The target is a MarR-family DNA-binding transcriptional regulator from Thermomonosporaceae, or possibly one domain of it: MGNFGIDDLKLYGPMEEWPVGRLFAAASRLAGPVVWRIVEKHGISPAGYFLLRLLIVEDGLRPGEVAKRLHVTPATVTSVVDTLERNGHVRREPSYRDRRGVMLRITDSGRELLAEKAEPIGRDLGRLYDVADPEDVEAVRRFLLRLIQRLENYPHDNDLHDDNDDDEEAEGDGA

The starting design is a 66-residue minibinder: NPDERADDQLFRLSLIARQLPGDDAEEFLRYVARHGSPRYAALAQEMLDSGNPAEFARIFDRFEAQ

Predicted starting complex, target first:
């Protein structure tokens, strides 16, 4: 097992000859730290930013659902939410359907923070990924859309859709 | 903000423990072990000392259970 760096991947020959899936995996590993640094550079906690970005799209998620979406543990989500709530950007609401559960909602203050940061961060991320020749853009789009659909539909080991999101630890990919 | 800095460390450590480490995972573990929040520095050091990414989830889960 290597050091998780791209150098270990190069032991298997030149990258120009790798299958597309291997190149995708390598790019994903390289992208995470770069995206993290881009967000940090704009003066916002990346953990807080990613959580707020999720809630702007899917407001009212339970902590376990957030953990699953962000590929971190529920306890990690709790720590970030505590900080965001203290700062006024997120609030916890009692779940109407589950008396012991809570739902996480973005506040107006959280929306304002995200509106301030999202455009400049989005511009930097857009530049980061803008690497395809114009004639290849639609092919790349088609590949990625098909890959996402296949990954979203991939069967689990035991049972499809027997997924315990409530109060359970999360598994999955990182941002 | 020290709370946000600690949360960022925890968030990255959680990603690393779930085998989504990113290209600089070992470098990040070393950074947190030496310069991170005291609580998370010990966790990062234990992950480094194991030398085995397969054990990271167990180490992280045990840390969170405390």
């Amino acid at each position: 097992m290597g050091n998780f760096g791209i150098d270990d991947l190069k032991l298997y020959g030149p990258m120009e000859e790798w299958p597309v899936g291997r190149l995708f995996a390598a790019a994903s590993r390289l992208a995470g730290p770069v995206v993290w640094r881009i967000v940090e550079k704009h003066g916002i906690s990346p953990a807080g930013y990613f959580l707020l970005r999720l809630l702007i799209v899917e407001d009212g998620l339970r902590p376990g659902e957030v953990a699953k979406r962000l590929h971190v543990t529920p306890a990690t989500v709790t720590s970030v939410v505590d900080t965001l709530e203290r700062n006024g950007h997120v609030r916890r609401e009692p779940s109407y359907r589950d008396r012991r559960g809570v739902m996480l909602r973005i506040t107006d203050s959280g929306r304002e923070l995200l509106a301030e940061k999202a455009e400049p961060i989005g511009r930097d991320l857009g530049r980061l990924y803008d690497v395809a020749d114009p004639e290849d853009v639609e092919a790349v789009r088609r590949f990625l859309l098909r890959l996402i659909q296949r990954l979203e539909n991939y069967p689990h080991d035991n049972d499809l859709h027997d997924d315990n999101d409530d109060d359970e630890e999360a598994e999955g990919d990182g941002a | 903000n020290p709370d946000e800095r600690a949360d960022d460390q925890l968030f990255r450590l959680s990603l690393i423990a779930r085998q989504l480490p990113g290209d600089d995972a070992e470098e990040f573990l070393r950074y947190v072990a030496r310069h991170g929040s005291p609580r998370y520095a010990a966790l990062a050091q234990e992950m480094l000392d194991s030398g085995n990414p397969a054990e990271f989830a167990r180490i992280f889960d045990r840390f969170e259970a405390q």

The binder's first helix lies across a largely helical site, passing the target's W36, S45 and A47, its H71 to T73 loop, and its helix running from A75 to N87. Other binder residues reach the target's F4, L30 and P33. All structures and outcomes here are unverified computational predictions, not measurements. Each trial modifies the reference, the best design so far.

Trial 1 changes S to N at position 14 and L to G at position 20. S14 touches the target's V72 and T76 and hydrogen-bonds to the T73 backbone, while L20 has no lasting contact. With these substitutions, the binder likely ranks above the starting design, and it becomes the reference. N14 hydrogen-bonds to both threonines, plausibly because its amide reaches farther than a hydroxyl. G20 makes no contact but could contribute through loop flexibility.

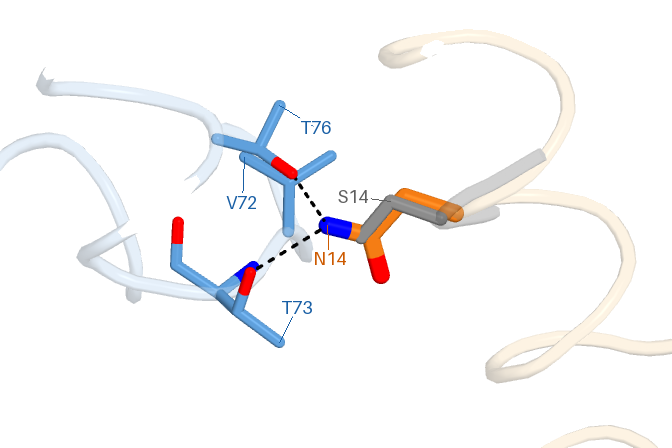
S to N at position 14 beside the target's V72, T73 and T76, with the old side chain gray, the new one orange and target residues blue. The close-ups each come from a single predicted structure, whose polar contacts are dashed; the text counts only contacts that most of the models share.

Trial 2 changes F to H at position 11 and D to N at position 23. F11 sits among the target's W36, A47, L70, V72 and T76, and D23 meets its N3 and L30. The prediction is that binding is sharply down. The model cannot place this variant reliably. A polar imidazole probably suits that greasy pocket poorly, though N23 may share the cost.

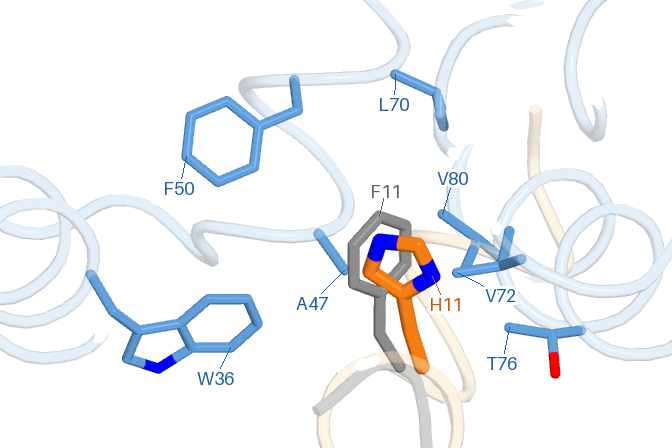
F to H at position 11, overlaid on the reference pose, with the target's W36, A47, L70 and V72.

Trial 3 changes P to D at position 2, L to F at 15, Q to N at 19 and R to E at 34. L15 rests on the target's H71 and V72, Q19 hydrogen-bonds to H71, and the other two have no regular partner. The set appears beneficial to predicted binding and is carried forward. F15 keeps the same partners, N19 bonds to the H71 backbone, and N14 packs against both threonines. A snugger fit along this loop may be responsible, but no substitution is isolated.

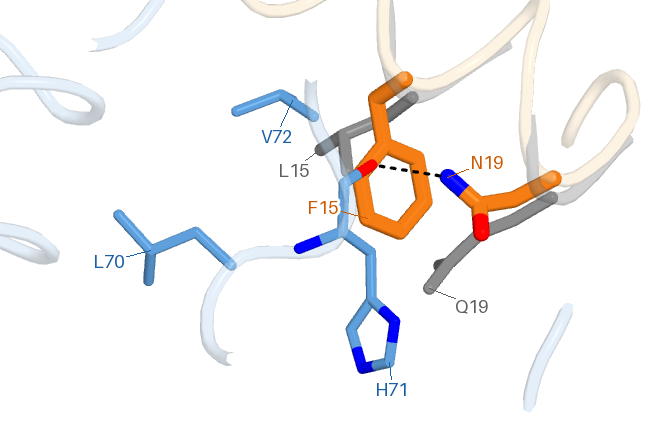
L to F at position 15 and Q to N at 19, with the target's L70, H71 and V72.

Trial 4 changes N to T at position 19 and E to M at 26. N19 holds the target's H71 backbone, while E26 lies against its F4 and makes a backbone hydrogen bond with N3. The modelled verdict is strongly unfavorable. T19 only grazes H71, M26 finds no stable partner, and the binder's F15 and P21 lose contacts too. Two separate patches seem to loosen together.

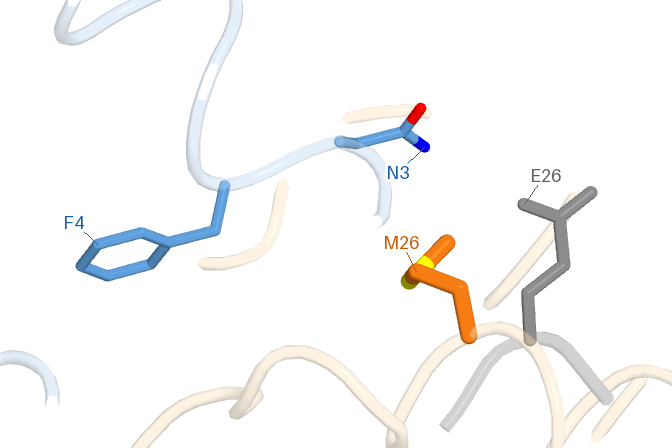
E to M at position 26, with the target's N3 and F4.

Trial 5 changes D to Y at position 8 and F to L at 11. D8 touches the target's W36 and hydrogen-bonds to S45 and the A47 backbone, close to the like-charged E40; F11 occupies the neighboring pocket. The binder likely ranks far below the reference, and no dependable bound arrangement emerges. Tyrosine may crowd the aspartate's niche, while leucine may underfill the pocket.

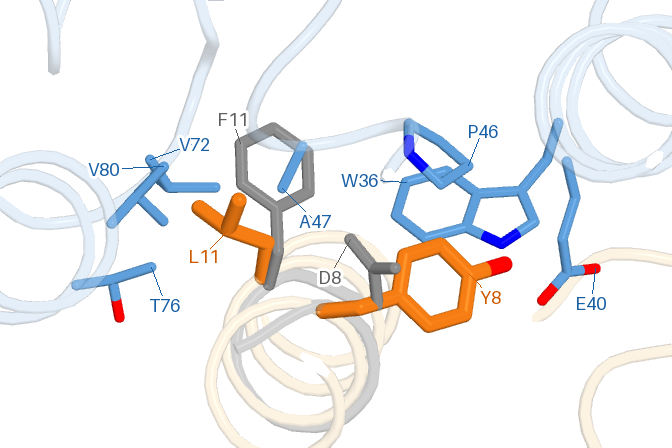
D to Y at position 8 and F to L at 11, overlaid on the reference pose, with the target's W36, E40, A47 and V72.

Trial 6 changes N to L at position 1 and D to I at 8. N1 merely brushes the target's N87, whereas D8 bonds to S45 and A47. Here the computed call is a steep drop in binding, with the placement unresolved. I8 is the likelier cause, since a hydrocarbon side chain cannot make those bonds.

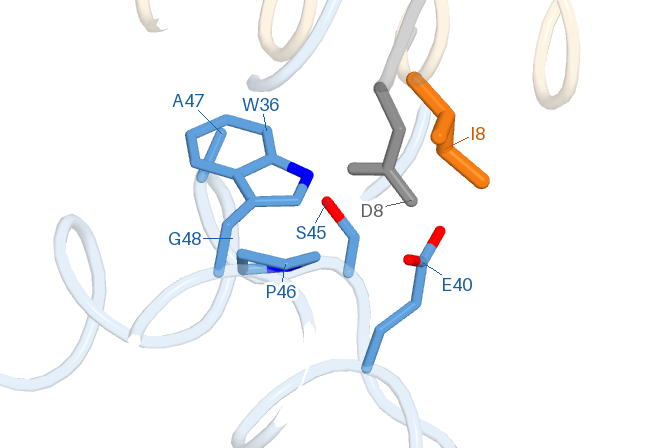
D to I at position 8, with the target's W36, E40, S45 and A47.

Trial 7 changes D to T at position 7, R to Q at 18, N to L at 19 and F to A at 56. On the target, D7 hydrogen-bonds to S79 and T83, R18 touches T73, N19 bonds to H71, and F56 leans on F4. The combination appears highly detrimental to predicted binding, leaving no trustworthy complex. Polar and nonpolar contacts are disturbed together, so the loss cannot be apportioned.

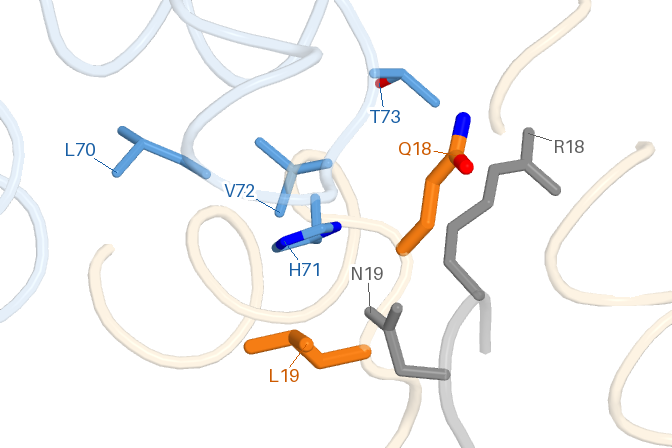
N to L at position 19 and R to Q at 18, overlaid on the reference pose, with the target's L70 to T73.

Trial 8 changes Q to H at position 9 and R to Y at 18. Q9 has no consistent partner, and R18 rests on the target's T73. The computed verdict is favorable, making this the reference. H9 stays clear of the target while Y18 packs on T73. The binder's F60 regains contact with T73 and N14 adds a bond to its backbone, although some contacts with T76 go. An aromatic ring may cover T73 better than a flexible, charged chain.

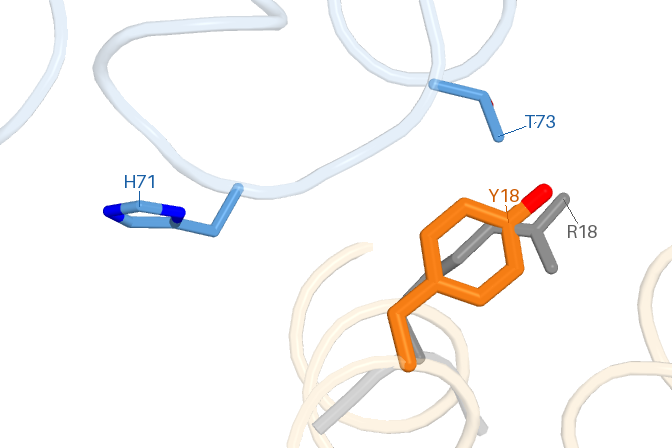
R to Y at position 18, with the target's H71 and T73.

Trial 9 changes D to L at position 8, F to Q at 15, E to H at 26 and E to I at 64. On the target, D8 bonds to S45 and A47, F15 covers H71 and V72, E26 touches F4, and E64 bonds to T73. This binder likely ranks well below the reference, and its position is uncertain. It probably suffers from putting hydrocarbons where hydrogen bonds were, and an amide where a ring packed.

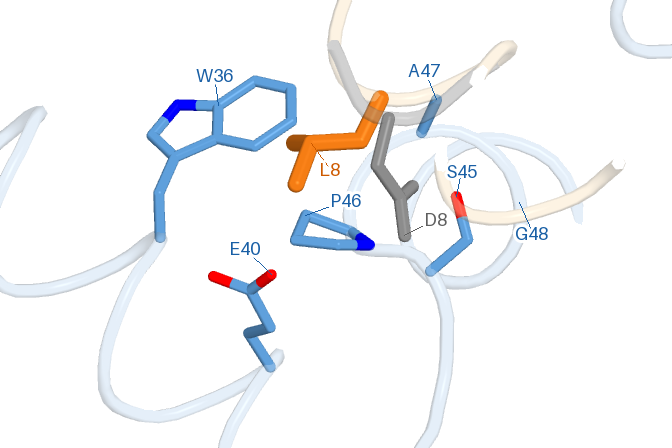
D to L at position 8, with the target's W36, E40, S45 and A47.

Trial 10 changes E to P at position 26 and F to Y at 60. E26 touches the target's F4, and F60 its T73. Predicted binding is markedly down. P26 still meets F4 and Y60 gains a hydrogen bond to T76, but the binder's D23 loses its backbone bond with the target's R29. Proline might distort the start of the second helix, though these modest contact changes hardly explain so large a fall.

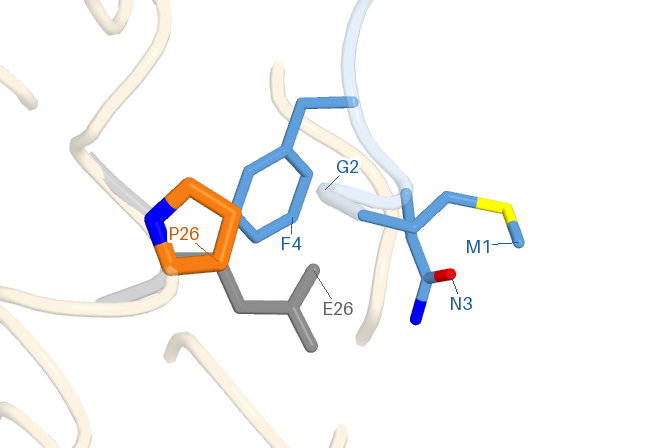
E to P at position 26, with the target's M1 to F4.

Trial 11 changes E to W at position 4 and D to N at 8. E4 touches the target's S45 and hydrogen-bonds to N87, and D8 bonds to S45 and A47. The pair appears very damaging to modelled binding. Yet N8 keeps both hydrogen bonds, and W4 spreads over the target's S45, G48, T83 and L84, giving up the N87 bond. The contacts leave the result largely unexplained; the lost negative charges or the tryptophan's bulk could matter.

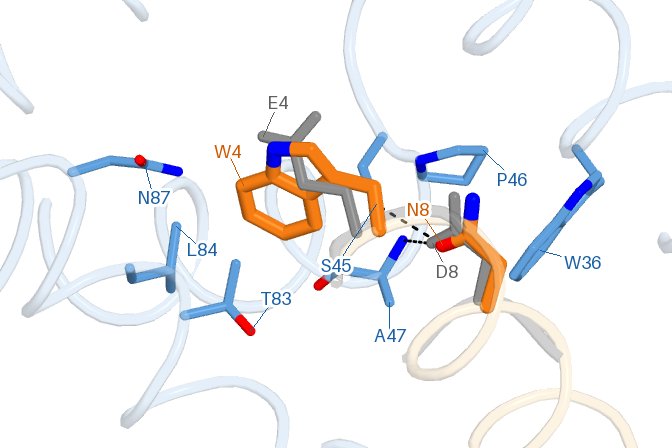
D to N at position 8 and E to W at 4, with the target's W36, S45, A47, T83 and N87.

Trial 12 changes N to S at position 14 and F to Y at 15. N14 bonds to the target's T73 and T76, and F15 lies on H71 and V72. The predicted verdict is unfavorable. Y15 keeps the same partners, while S14 bonds to T76 and the T73 backbone but misses the T73 side chain. This echoes trial 1 in suggesting a preference for asparagine, although the tyrosine hydroxyl may also cost something.

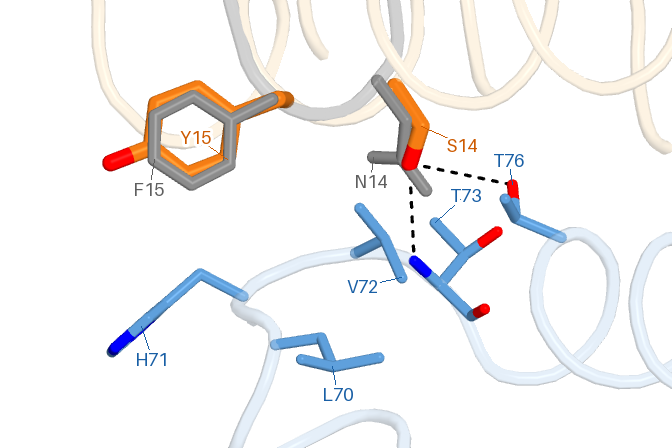
N to S at position 14 and F to Y at 15, with the target's H71, V72, T73 and T76.

Trial 13 changes F to R at position 11 and E to R at 26. F11 fills the pocket between the target's W36 and V72, and E26 touches its F4. The binder likely ranks far beneath the reference, with no convincing pose. Burying a charge in that nonpolar pocket would be expensive, and the charge reversal at 26 may add to it.

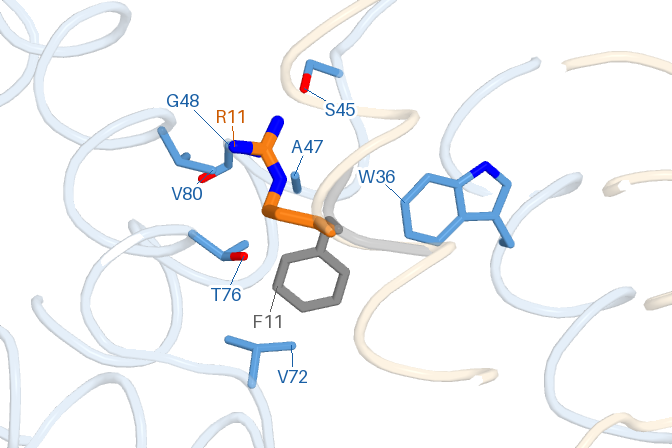
F to R at position 11, overlaid on the reference pose, with the target's W36, A47, V72 and T76.

Trial 14 changes E to G at position 4, D to R at 8, F to Y at 11 and F to V at 56. On the target, E4 bonds to N87, D8 bonds to S45 and A47, F11 fills the pocket, and F56 touches F4. The call is a large fall in expected binding, without a settled pose. Arginine might have paired with the target's E40, but any such gain seems outweighed, perhaps by lost hydrogen bonds and a buried tyrosine hydroxyl.

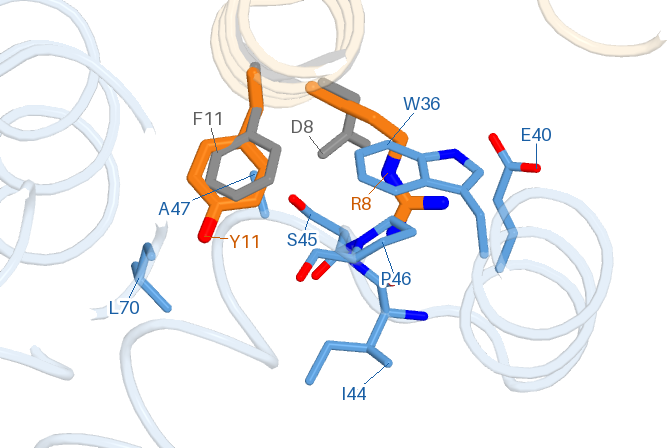
F to Y at position 11 and D to R at 8, overlaid on the reference pose, with the target's W36, E40, S45 and A47.

Trial 15 changes D to W at position 3, L to P at 10, R to V at 12 and E to T at 26. D3 forms a salt bridge with the target's R86, and the others touch its T76, W36 and F4, respectively. These substitutions appear severely detrimental to predicted binding, and the model cannot dock the variant with confidence. Proline probably disrupts the main binding helix, compounding the loss of the salt bridge.

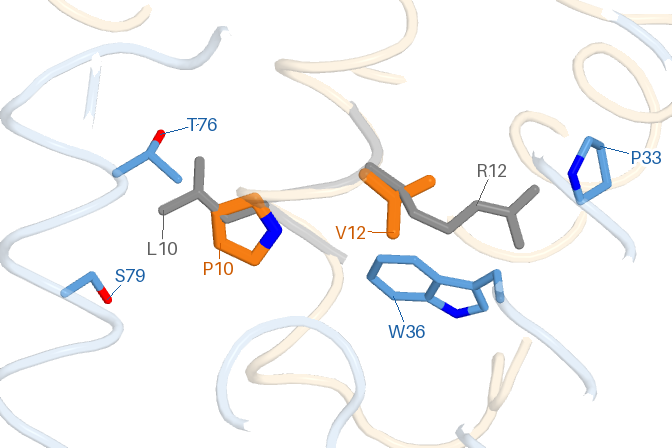
R to V at position 12 and L to P at 10, overlaid on the reference pose, with the target's P33, W36, T76 and S79.

The best design overall comes from trial 8 and carries the substitutions of trials 1, 3 and 8. It is predicted to bind far better than the start, with a confidently modelled interface: NDDERADDHLFRLNFIAYNGPGDDAEEFLRYVAEHGSPRYAALAQEMLDSGNPAEFARIFDRFEAQ

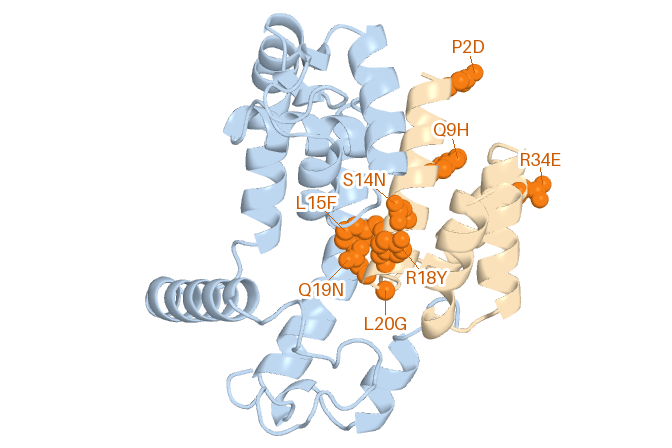
The final complex, with the target pale blue, the binder pale orange and side chains that differ from the start as orange spheres.

The predictions favor an intact first helix with a nonpolar center and polar flanks. Binder F11 fills the pocket lined by the target's W36, A47, L70, V72 and T76. On one side, acidic D3, E4, D7 and D8 engage the target's R86, N87, S79, T83, S45 and A47. On the other, the target's H71 to T73 loop seems to prefer small amides at binder positions 14 and 19 and aromatic rings at 15 and 18, supported by F60 and E64. A further patch gathers the binder's P21, E26 and F56 around the target's F4.

The predictions argue against a smaller or more polar residue at 11, proline in the binding helix, and replacing D8, despite its proximity to the target's E40, or E26. Every variant at 8, 11 or 26 fares much worse in the model, but each carries other substitutions, so these preferences remain inferences.